Designing a nanobody against a bacterial pterin-4-alpha-carbinolamine dehydratase

The target is a putative pterin-4-alpha-carbinolamine dehydratase from bacteria. The site is a mostly helical surface that mixes hydrophobic and charged side chains.

Target sequence: MGTLDHLKCEACSVNAHRLSADEIASLMPDVPHWELIEDGTIQKLKRVFRTDNFIQSIALTNAIAEQAEKENHHPQLIVEYSSVTVIWWTHKIHGLHKNDFIMAYHTSTLYANMAG

Starting nanobody: QVQLQESGGGLVQPGGSLRLSCIASGRTDSIASMGWFRQVPGKERTFVSGINLEVDATYYVNSVKGRFTISRDRAKNTVYLQMNSLKPEDTAVYYCAAKIPLIEPKYWGQGTQVTVSS

Predicted starting complex, target first:
């Protein structure tokens, strides 16, 4: 089917479509637990993932890094003793692109698979 | 594969309330979220509110925050939109929608008219 096709990032240029407030609102239900934040004027998606120990934090970080390399889209990561903070946005467009939502969705899936 | 049926629309005075309902049937196991869109003649449907069906997280456009509340009854496979403090600009056809993750809504109801006028 076409379900998996929509979960792949597309190439992103400086002219790529920056999502409007309405478009963002319509996508947020698909990425529960992610926060829409503003850093200056740049909108970003943020989630803090709780972990049991630092080894688990590193393991989650490595899983995210592998997915980021596969999709050629990369997050800000803050790795701490019992948490990993993950922040997605698209630098080239100073805001959010559909790719950021795709990556947030993948990130959540990686975490769920680690816990299960 | 998924059928959506709305009800609850009508005519109401400014400041009044309505509760919309949307019953989902069919193969609903792939649906990640449900929500409400609205459309005025000559314009595109615009998002109003949505709910994630796994965790019941709710989302609203700014123009309805504090006035509208989305909820659902899992046993009845029904999503509700409680619309309070209605304004003339809320007048529209309201559509229930269901979507699989990260795509535009795939399934739509037939729509229910909400008219707010004195």
């Amino acid at each position: 089917m076409g379900t998996l096709d929509h979960l792949k990032c597309e190439a992103c240029s400086v002219n790529a479509h920056r999502l409007s407030a309405d478009e963002i609102a319509s996508l947020m239900p698909d990425v529960p637990h992610w926060e829409l934040i503003e850093d200056g004027t740049i909108q970003k998606l943020k989630r803090v993932f709780r972990t049991d120990n630092f080894i688990q934090s590193i393991a989650l970080t490595n899983a995210i890094a592998e997915q980021a390399e596969k999709e050629n889209h990369h997050p800000q990561l803050i790795v701490e003793y019992s948490s990993v903070t993950v922040i997605w946005w698209t630098h080239k467009i100073h805001g959010l692109h559909k790719n950021d939502f795709i990556m947030a969705y993948h990130t959540s899936t990686l975490y769920a698979n680690m816990a299960g | 594969q998924v059928q959506l049926q709305e009800s609850g629309g009508g005519l109401v005075q400014p400041g009044g309330s309505l509760r919309l309902s949307c019953i989902a049937s069919g193969r609903t196991d792939s649906i990640a979220s449900m929500g409400w869109f609205r459309q005025v003649p000559g314009k595109e449907r615009t998002f109003v509110s949505g709910i994630n069906l796994e965790v019941d997280a709710t989302y609203y456009v700014n123009s309805v925050k504090g006035r509208f509340t989305i909820s659902r009854d899992r046993a009845k496979n029904t999503v509700y939109l409680q619309m309070n403090s209605l304004k003339p600009e809320d007048t529209a056809v309201y559509y229930c929608a269901a979507k699989i993750p990260l795509i535009e809504p795939k399934y739509w109801g037939q729509g229910t008219q909400v008219t707010v006028s004195s």

Residues are numbered sequentially along each chain, without an antibody numbering scheme. Every structure and binding outcome here is a computed prediction, with no affinity measurement behind it. Each variant is compared with the parent sequence, the best design up to that point. All mutations are in the binder.

Variant 1. Problem: Would leucine in place of Asn52 and glycine in place of Leu102 outcompete the parent sequence? Solution: No, the variant would plausibly lose by a wide margin. In the parent, Asn52 in CDR2 hydrogen-bonds to the target's Pro29 backbone, and Leu102 in CDR3 nestles among target Leu7, Asp30, Phe101, Ile102 and Tyr105. The variant has no reliable docked position. Losing either the polar amide or the hydrophobic anchor could be responsible.

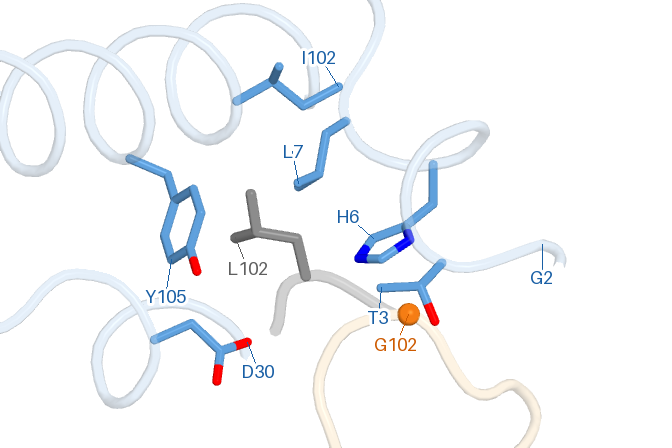
Glycine in place of Leu102, overlaid on the parent pose near target Leu7, Ile102 and Tyr105, with the old side chain gray, the new residue orange and target residues blue. These views use one predicted model apiece and draw its polar contacts as dashes; the text follows the consensus of the predictions, so the two can differ.

Variant 2. Problem: Could lysine in place of Tyr59 cost the binder some of its grip? Solution: Yes, the predicted grip loosens sharply. This CDR2 tyrosine lies against target Met28 and Pro29, and with lysine no convincing complex emerges. A flexible, charged chain probably covers this nonpolar patch poorly.

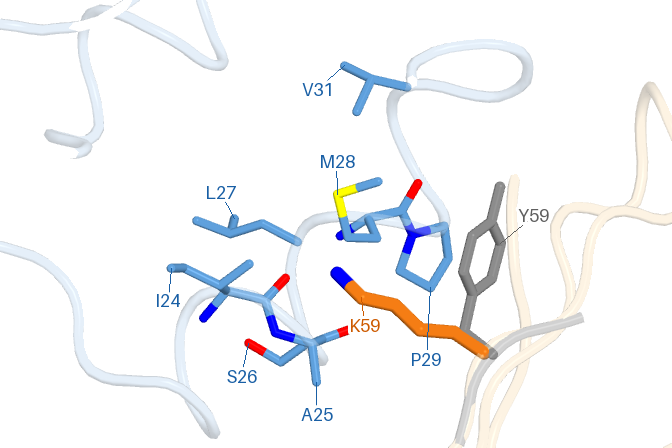
Lysine in place of Tyr59, overlaid on the parent pose near target Met28 and Pro29.

Variant 3. Problem: Does leucine in place of Lys99 leave binding better or worse? Solution: Worse, by prediction. Lys99 in CDR3 forms a salt bridge with target Asp30 and a hydrogen bond to the target's Ser26 backbone. Leucine can make neither and only grazes Asp30. The binder's Ser33 also loses its hydrogen bond to Asp30, suggesting that this acid needs a positive partner.

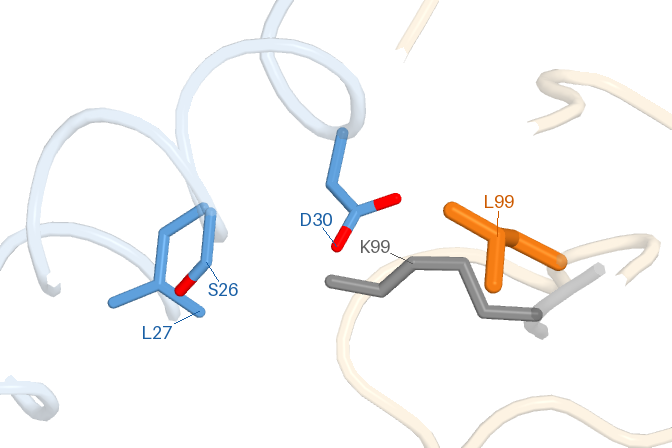
Leucine in place of Lys99, with target Ser26 and Asp30.

Variant 4. Problem: Briefly, what does isoleucine in place of Tyr59 do to binding? Solution: It impairs predicted binding. Isoleucine keeps the contacts with target Met28 and Pro29 and adds Ala25, so the contacts alone do not explain the decline. The flat ring may simply fit better.

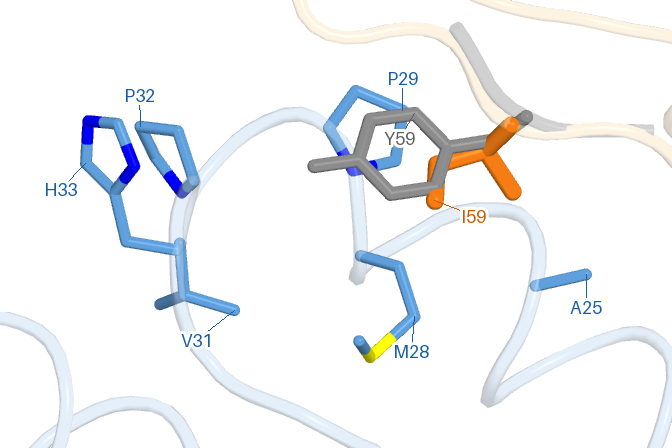
Isoleucine in place of Tyr59, with target Ala25, Met28 and Pro29.

Variant 5. Problem: What is the expected outcome of tyrosine in place of Ser33 and arginine in place of Lys99? Solution: Probably diminished binding. Arginine preserves lysine's links to target Ser26 and Asp30. In CDR1, tyrosine gives up serine's hydrogen bond to Asp30 and leans on target Pro29, where its bulk may be awkward.

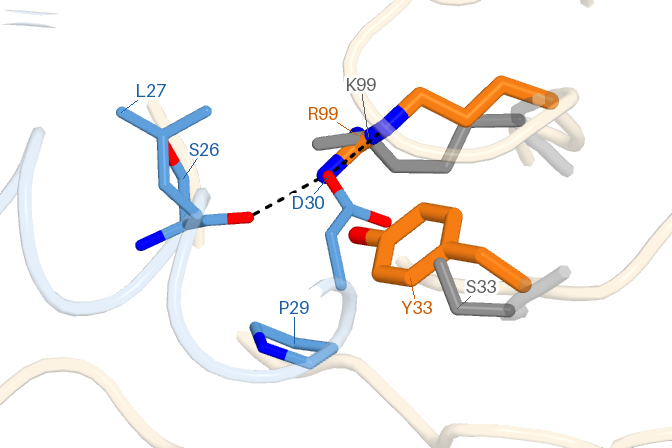
Tyrosine in place of Ser33 and arginine in place of Lys99, with target Ser26, Pro29 and Asp30.

Variant 6. Problem: Would isoleucine in place of Pro101 and asparagine in place of Leu102 outcompete the parent sequence? Solution: No, the variant would plausibly lose. Isoleucine retains proline's contact with target Tyr105 but not its backbone hydrogen bond to target His6. Asparagine only brushes His6 and Asp30, abandoning the hydrophobic cluster that leucine occupied. That loss is a likely cause, though both CDR3 mutations may contribute.

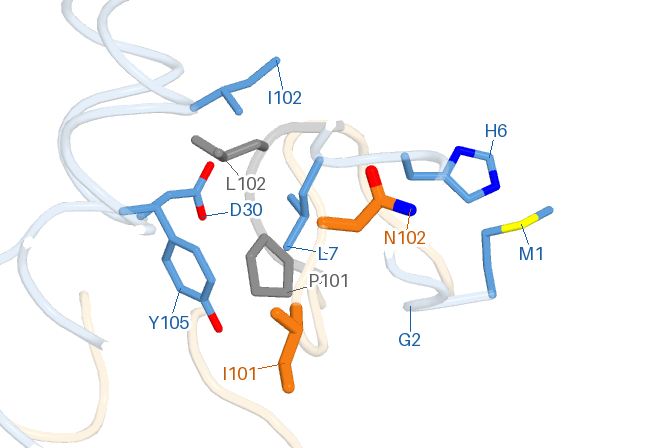
Isoleucine in place of Pro101 and asparagine in place of Leu102, with target His6, Leu7, Asp30 and Tyr105.

Variant 7. Problem: Could arginine in place of Lys99, on its own, cost the binder some grip? Solution: No, the modelled grip stays about as before, and the parent is retained. Arginine makes the same salt bridge to target Asp30 and backbone bond to Ser26. Either positive side chain seems to serve, which points to tyrosine as the liability in variant 5.

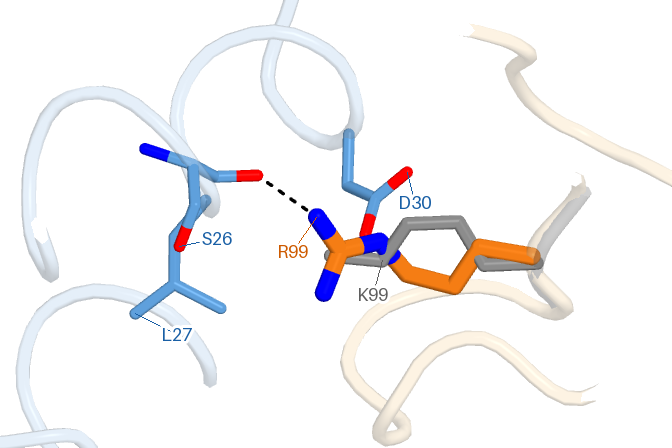
Arginine in place of Lys99, with target Ser26 and Asp30.

Variant 8. Problem: Do histidine in place of Pro101 and arginine in place of Ile103 leave binding better or worse? Solution: Worse, in the model. Histidine still meets target Tyr105 but lacks the backbone bond to target His6, while arginine scarcely reaches His6, on which isoleucine rested. The hold of CDR3 on His6 appears to slacken, though neither mutation can be singled out.

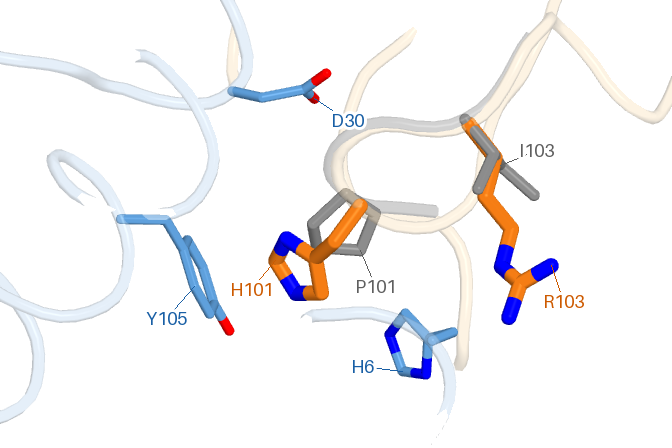
Histidine in place of Pro101 and arginine in place of Ile103, with target His6 and Tyr105.

Variant 9. Problem: Briefly, how do tryptophan in place of Ser33 and leucine in place of Pro101 affect binding? Solution: They are predicted to impair it. Leucine keeps the contacts with target His6 and Tyr105 and adds Asp30. Tryptophan presses on target Ser26 and Pro29 without serine's bond to Asp30. As in variant 5, a large ring at position 33 is the likelier problem.

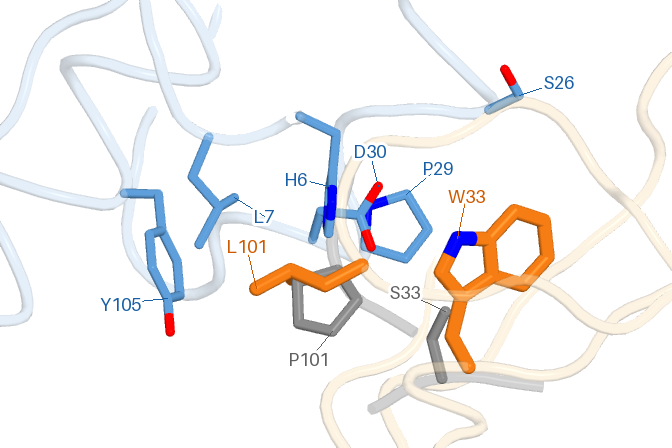
Tryptophan in place of Ser33 and leucine in place of Pro101, with target Ser26, Pro29, Asp30 and Tyr105.

Variant 10. Problem: What is the expected outcome of asparagine in place of Ser33 and valine in place of Tyr59? Solution: Probably unchanged binding, so the parent stays. Asparagine keeps the hydrogen bond to target Asp30 and adds contact with Pro29, while valine covers target Ala25, Met28 and Pro29. The binder's Lys99 loses its bond to target Ser26. Gains and losses may cancel.

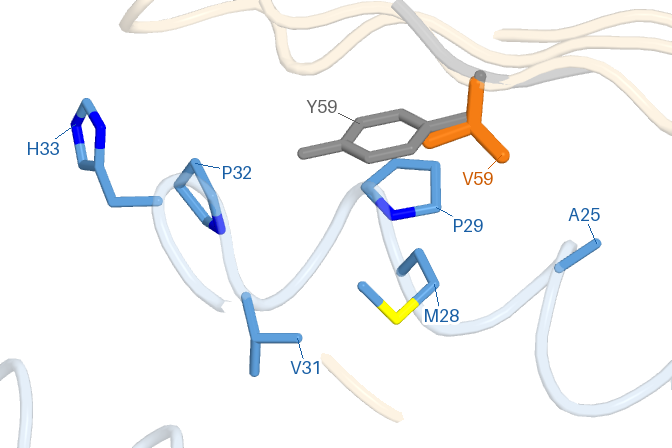
Valine in place of Tyr59, with target Ala25, Met28 and Pro29.

Variant 11. Problem: Would isoleucine in place of Val55 outcompete the parent sequence? Solution: Yes, plausibly it would, and this variant becomes the parent. Valine in CDR2 touches target Pro32, and isoleucine reaches His33 as well. Its extra carbon probably fills out the packing against this target loop.

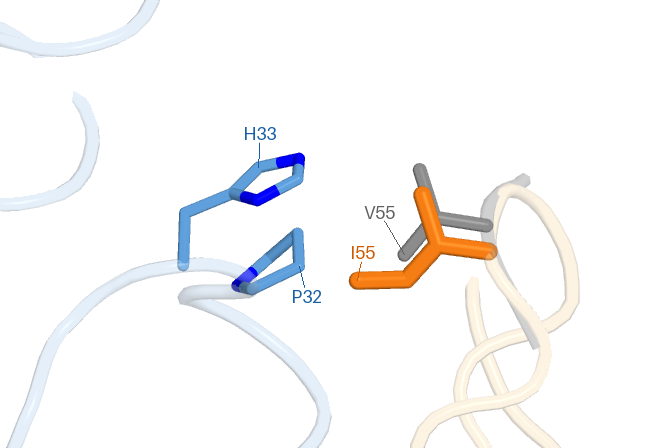
Isoleucine in place of Val55, with target Pro32 and His33.

Variant 12. Problem: Could phenylalanine in place of Leu102 and leucine in place of Glu104 cost the binder some grip? Solution: Yes, the computed grip loosens. Glu104 in CDR3 has no stable partner, whereas leucine finds target Glu23 and Leu27. Phenylalanine, however, loses contact with target Ile102 and a backbone bond to target Lys98, and the binder shifts position. The ring may be too large for leucine's niche.

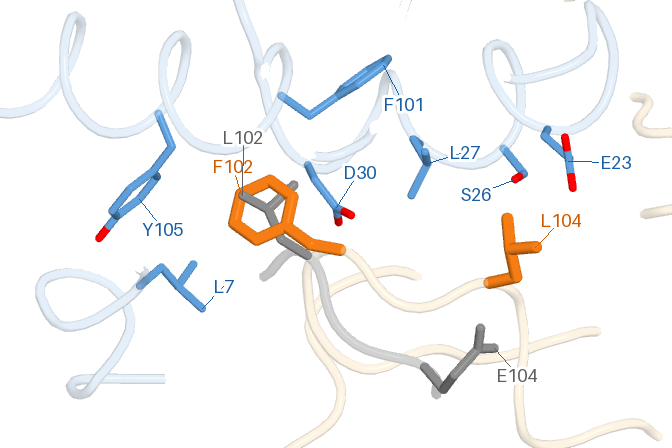
Phenylalanine in place of Leu102 and leucine in place of Glu104, with target Glu23, Leu27, Phe101 and Tyr105.

Variant 13. Problem: Do leucine in place of Pro101 and leucine in place of Glu104 leave binding better or worse? Solution: Better, by prediction, and both are carried forward. Leu101 keeps this parent's contacts with target Asp30 and Tyr105 and adds a backbone bond to His6. Leu104 again meets target Glu23 and Leu27, replacing a charge that Glu23 might repel. The binder's framework residues Thr46 and Phe47 engage target Asp22, while its Ile55 leaves target His33. The gain belongs to the pair, but it strengthens the suspicion of tryptophan in variant 9 and phenylalanine in variant 12.

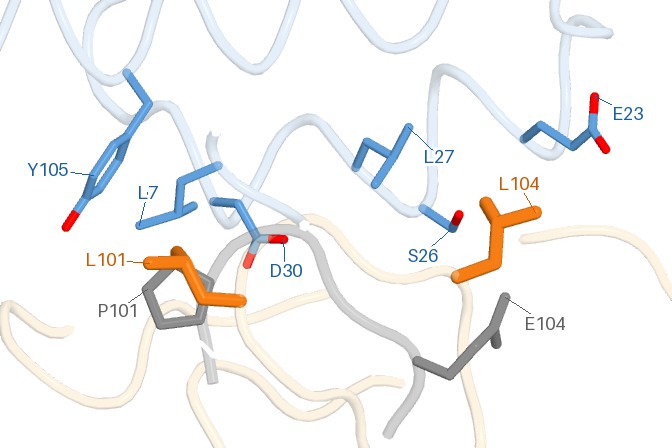
Leucines in place of Pro101 and Glu104, with target Glu23, Leu27, Asp30 and Tyr105.

Variant 14. Problem: Briefly, how do phenylalanine in place of Ile100 and arginine in place of Ile103 affect binding? Solution: They improve predicted binding, and both join the parent sequence. The contacts offer little explanation. Phe100 in CDR3 hardly meets the target, much like isoleucine. Arg103 keeps the contact with target His6 but brings its positive charge near target Lys98. The binder's Phe47 and Asn52 gain packing on target Asp22 and Pro29, respectively, while its Ser33 loses the bond to target Asp30 and its Leu102 loses some packing.

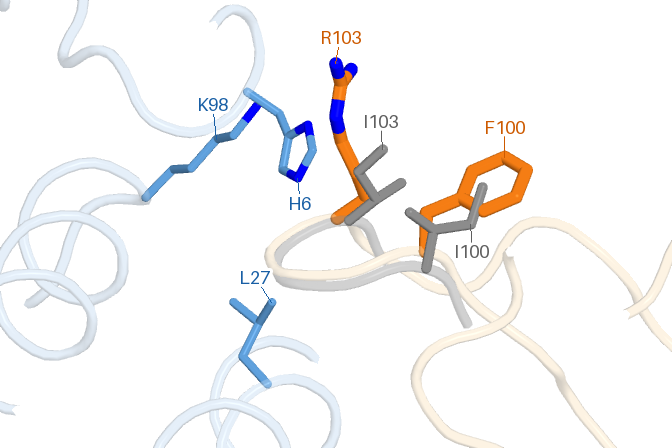
Phenylalanine in place of Ile100 and arginine in place of Ile103, with target His6, Leu27 and Lys98.

Variant 15. Problem: What is the expected outcome of arginine in place of Tyr59 and isoleucine in place of Leu101? Solution: Probably greatly diminished binding. In the parent, Tyr59 covers target Ala25, Met28 and Pro29, and Leu101 meets target Asp30 and Tyr105. The variant has no dependable binding position. The echo of variant 2 suggests that a positive charge at 59 is poorly tolerated, although isoleucine may share the blame.

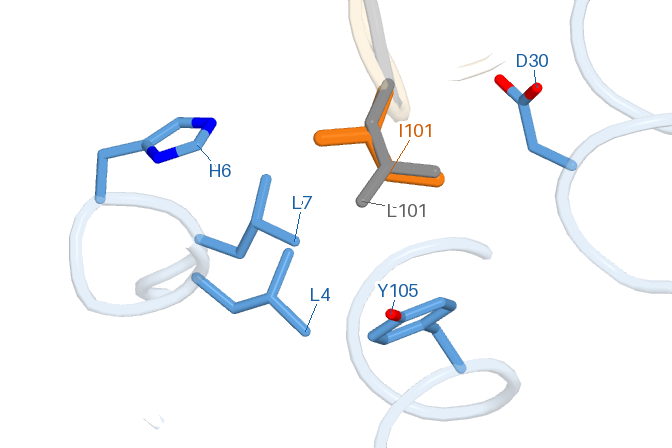
Isoleucine in place of Leu101, with target His6, Asp30 and Tyr105.

Variant 16. Problem: Would glutamine in place of Ser33 outcompete the parent sequence? Solution: Plausibly not; they look evenly matched, and serine stays. Serine now only skims the target. Glutamine hydrogen-bonds to target Asp30 and the Ser26 backbone and touches Pro29, while the binder's Lys99 loses its packing on Ser26. The new bonds may merely replace bonds to water.

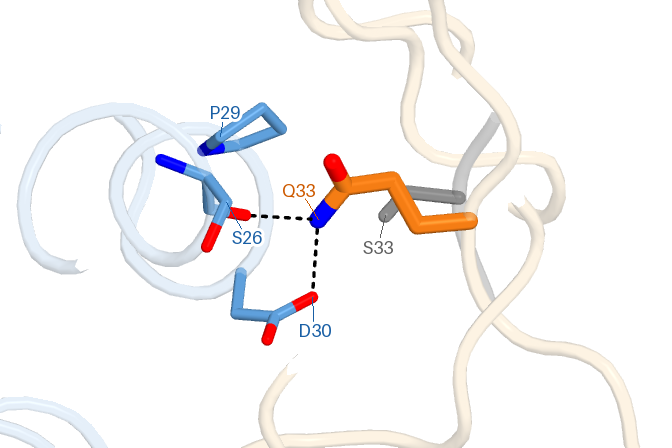
Glutamine in place of Ser33, with target Ser26, Pro29 and Asp30.

Variant 17. Problem: Could arginine in place of Phe100 and glutamate in place of Leu104 cost the binder some grip? Solution: Yes, the predicted grip loosens. Position 100 remains at the fringe of target Asp30, and glutamate gives up leucine's packing on target Glu23 and Leu27. The binder's Ser33 and Leu102 regain contacts with Asp30, apparently too little to compensate. This fits a useful role for Leu104 without isolating it.

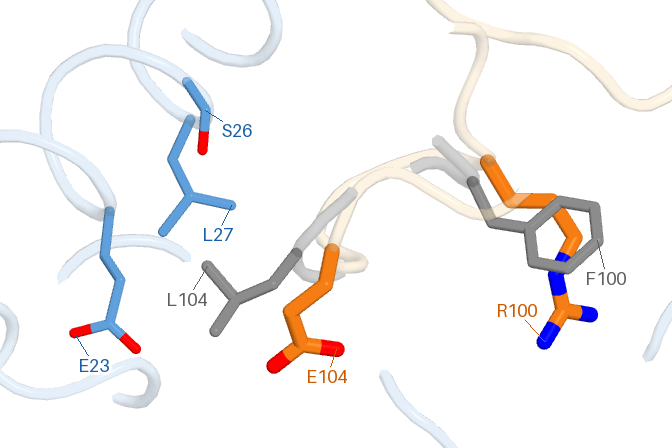
Arginine in place of Phe100 and glutamate in place of Leu104, with target Glu23, Ser26 and Leu27.

Variant 18. Problem: Do tryptophan in place of Asn52 and tyrosine in place of Pro105 leave binding better or worse? Solution: Worse, as modelled. Tryptophan spreads over target Pro29, Pro32 and Tyr105 but forfeits asparagine's bond to the Pro29 backbone. The new CDR3 tyrosine rests on target Ser26, as proline does. Framework packing on target Asp22 disappears, so the added bulk may disturb how the binder sits.

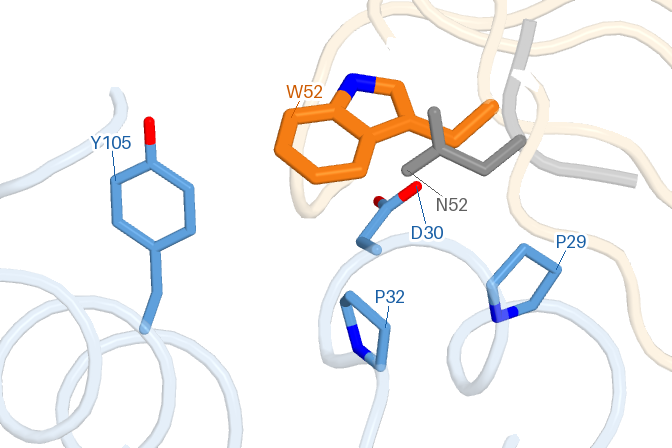
Tryptophan in place of Asn52, with target Pro29, Pro32 and Tyr105.

The best design overall is variant 14, which carries Ile55, Phe100, Leu101, Arg103 and Leu104. It is predicted to bind far better than the starting nanobody, with a confidently modelled interface.

Final nanobody: QVQLQESGGGLVQPGGSLRLSCIASGRTDSIASMGWFRQVPGKERTFVSGINLEIDATYYVNSVKGRFTISRDRAKNTVYLQMNSLKPEDTAVYYCAAKFLLRLPKYWGQGTQVTVSS

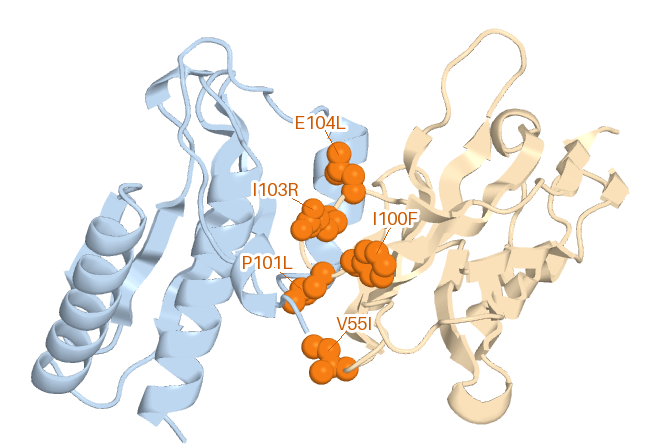
The final complex, with the target pale blue, the binder pale orange and the side chains that differ from the start as orange spheres.

The predictions favor a binder whose CDR3 supplies both charge and hydrophobic packing. They favor lysine or arginine at binder position 99 to pair with target Asp30, and leucine at 102 against target Phe101, Ile102 and Tyr105. Leucines at 101 and 104 help as a pair, reaching target Tyr105 and Leu27. Phe100 and Arg103 are also favored together, for unclear reasons.

In the binder's CDR2, the predictions favor asparagine at 52 for the target's Pro29 backbone, isoleucine at 55 against target Pro32, and tyrosine at 59 over target Ala25, Met28 and Pro29. Framework residues Thr46 and Phe47 add contact around target Asp22, and CDR1 position 33 accepts serine, asparagine or glutamine.

The predictions argue against a positive charge at binder position 59, large rings at 33 and a neutral hydrophobe at 99. Replacing Asn52 or Leu102 also looks risky, although neither is changed alone.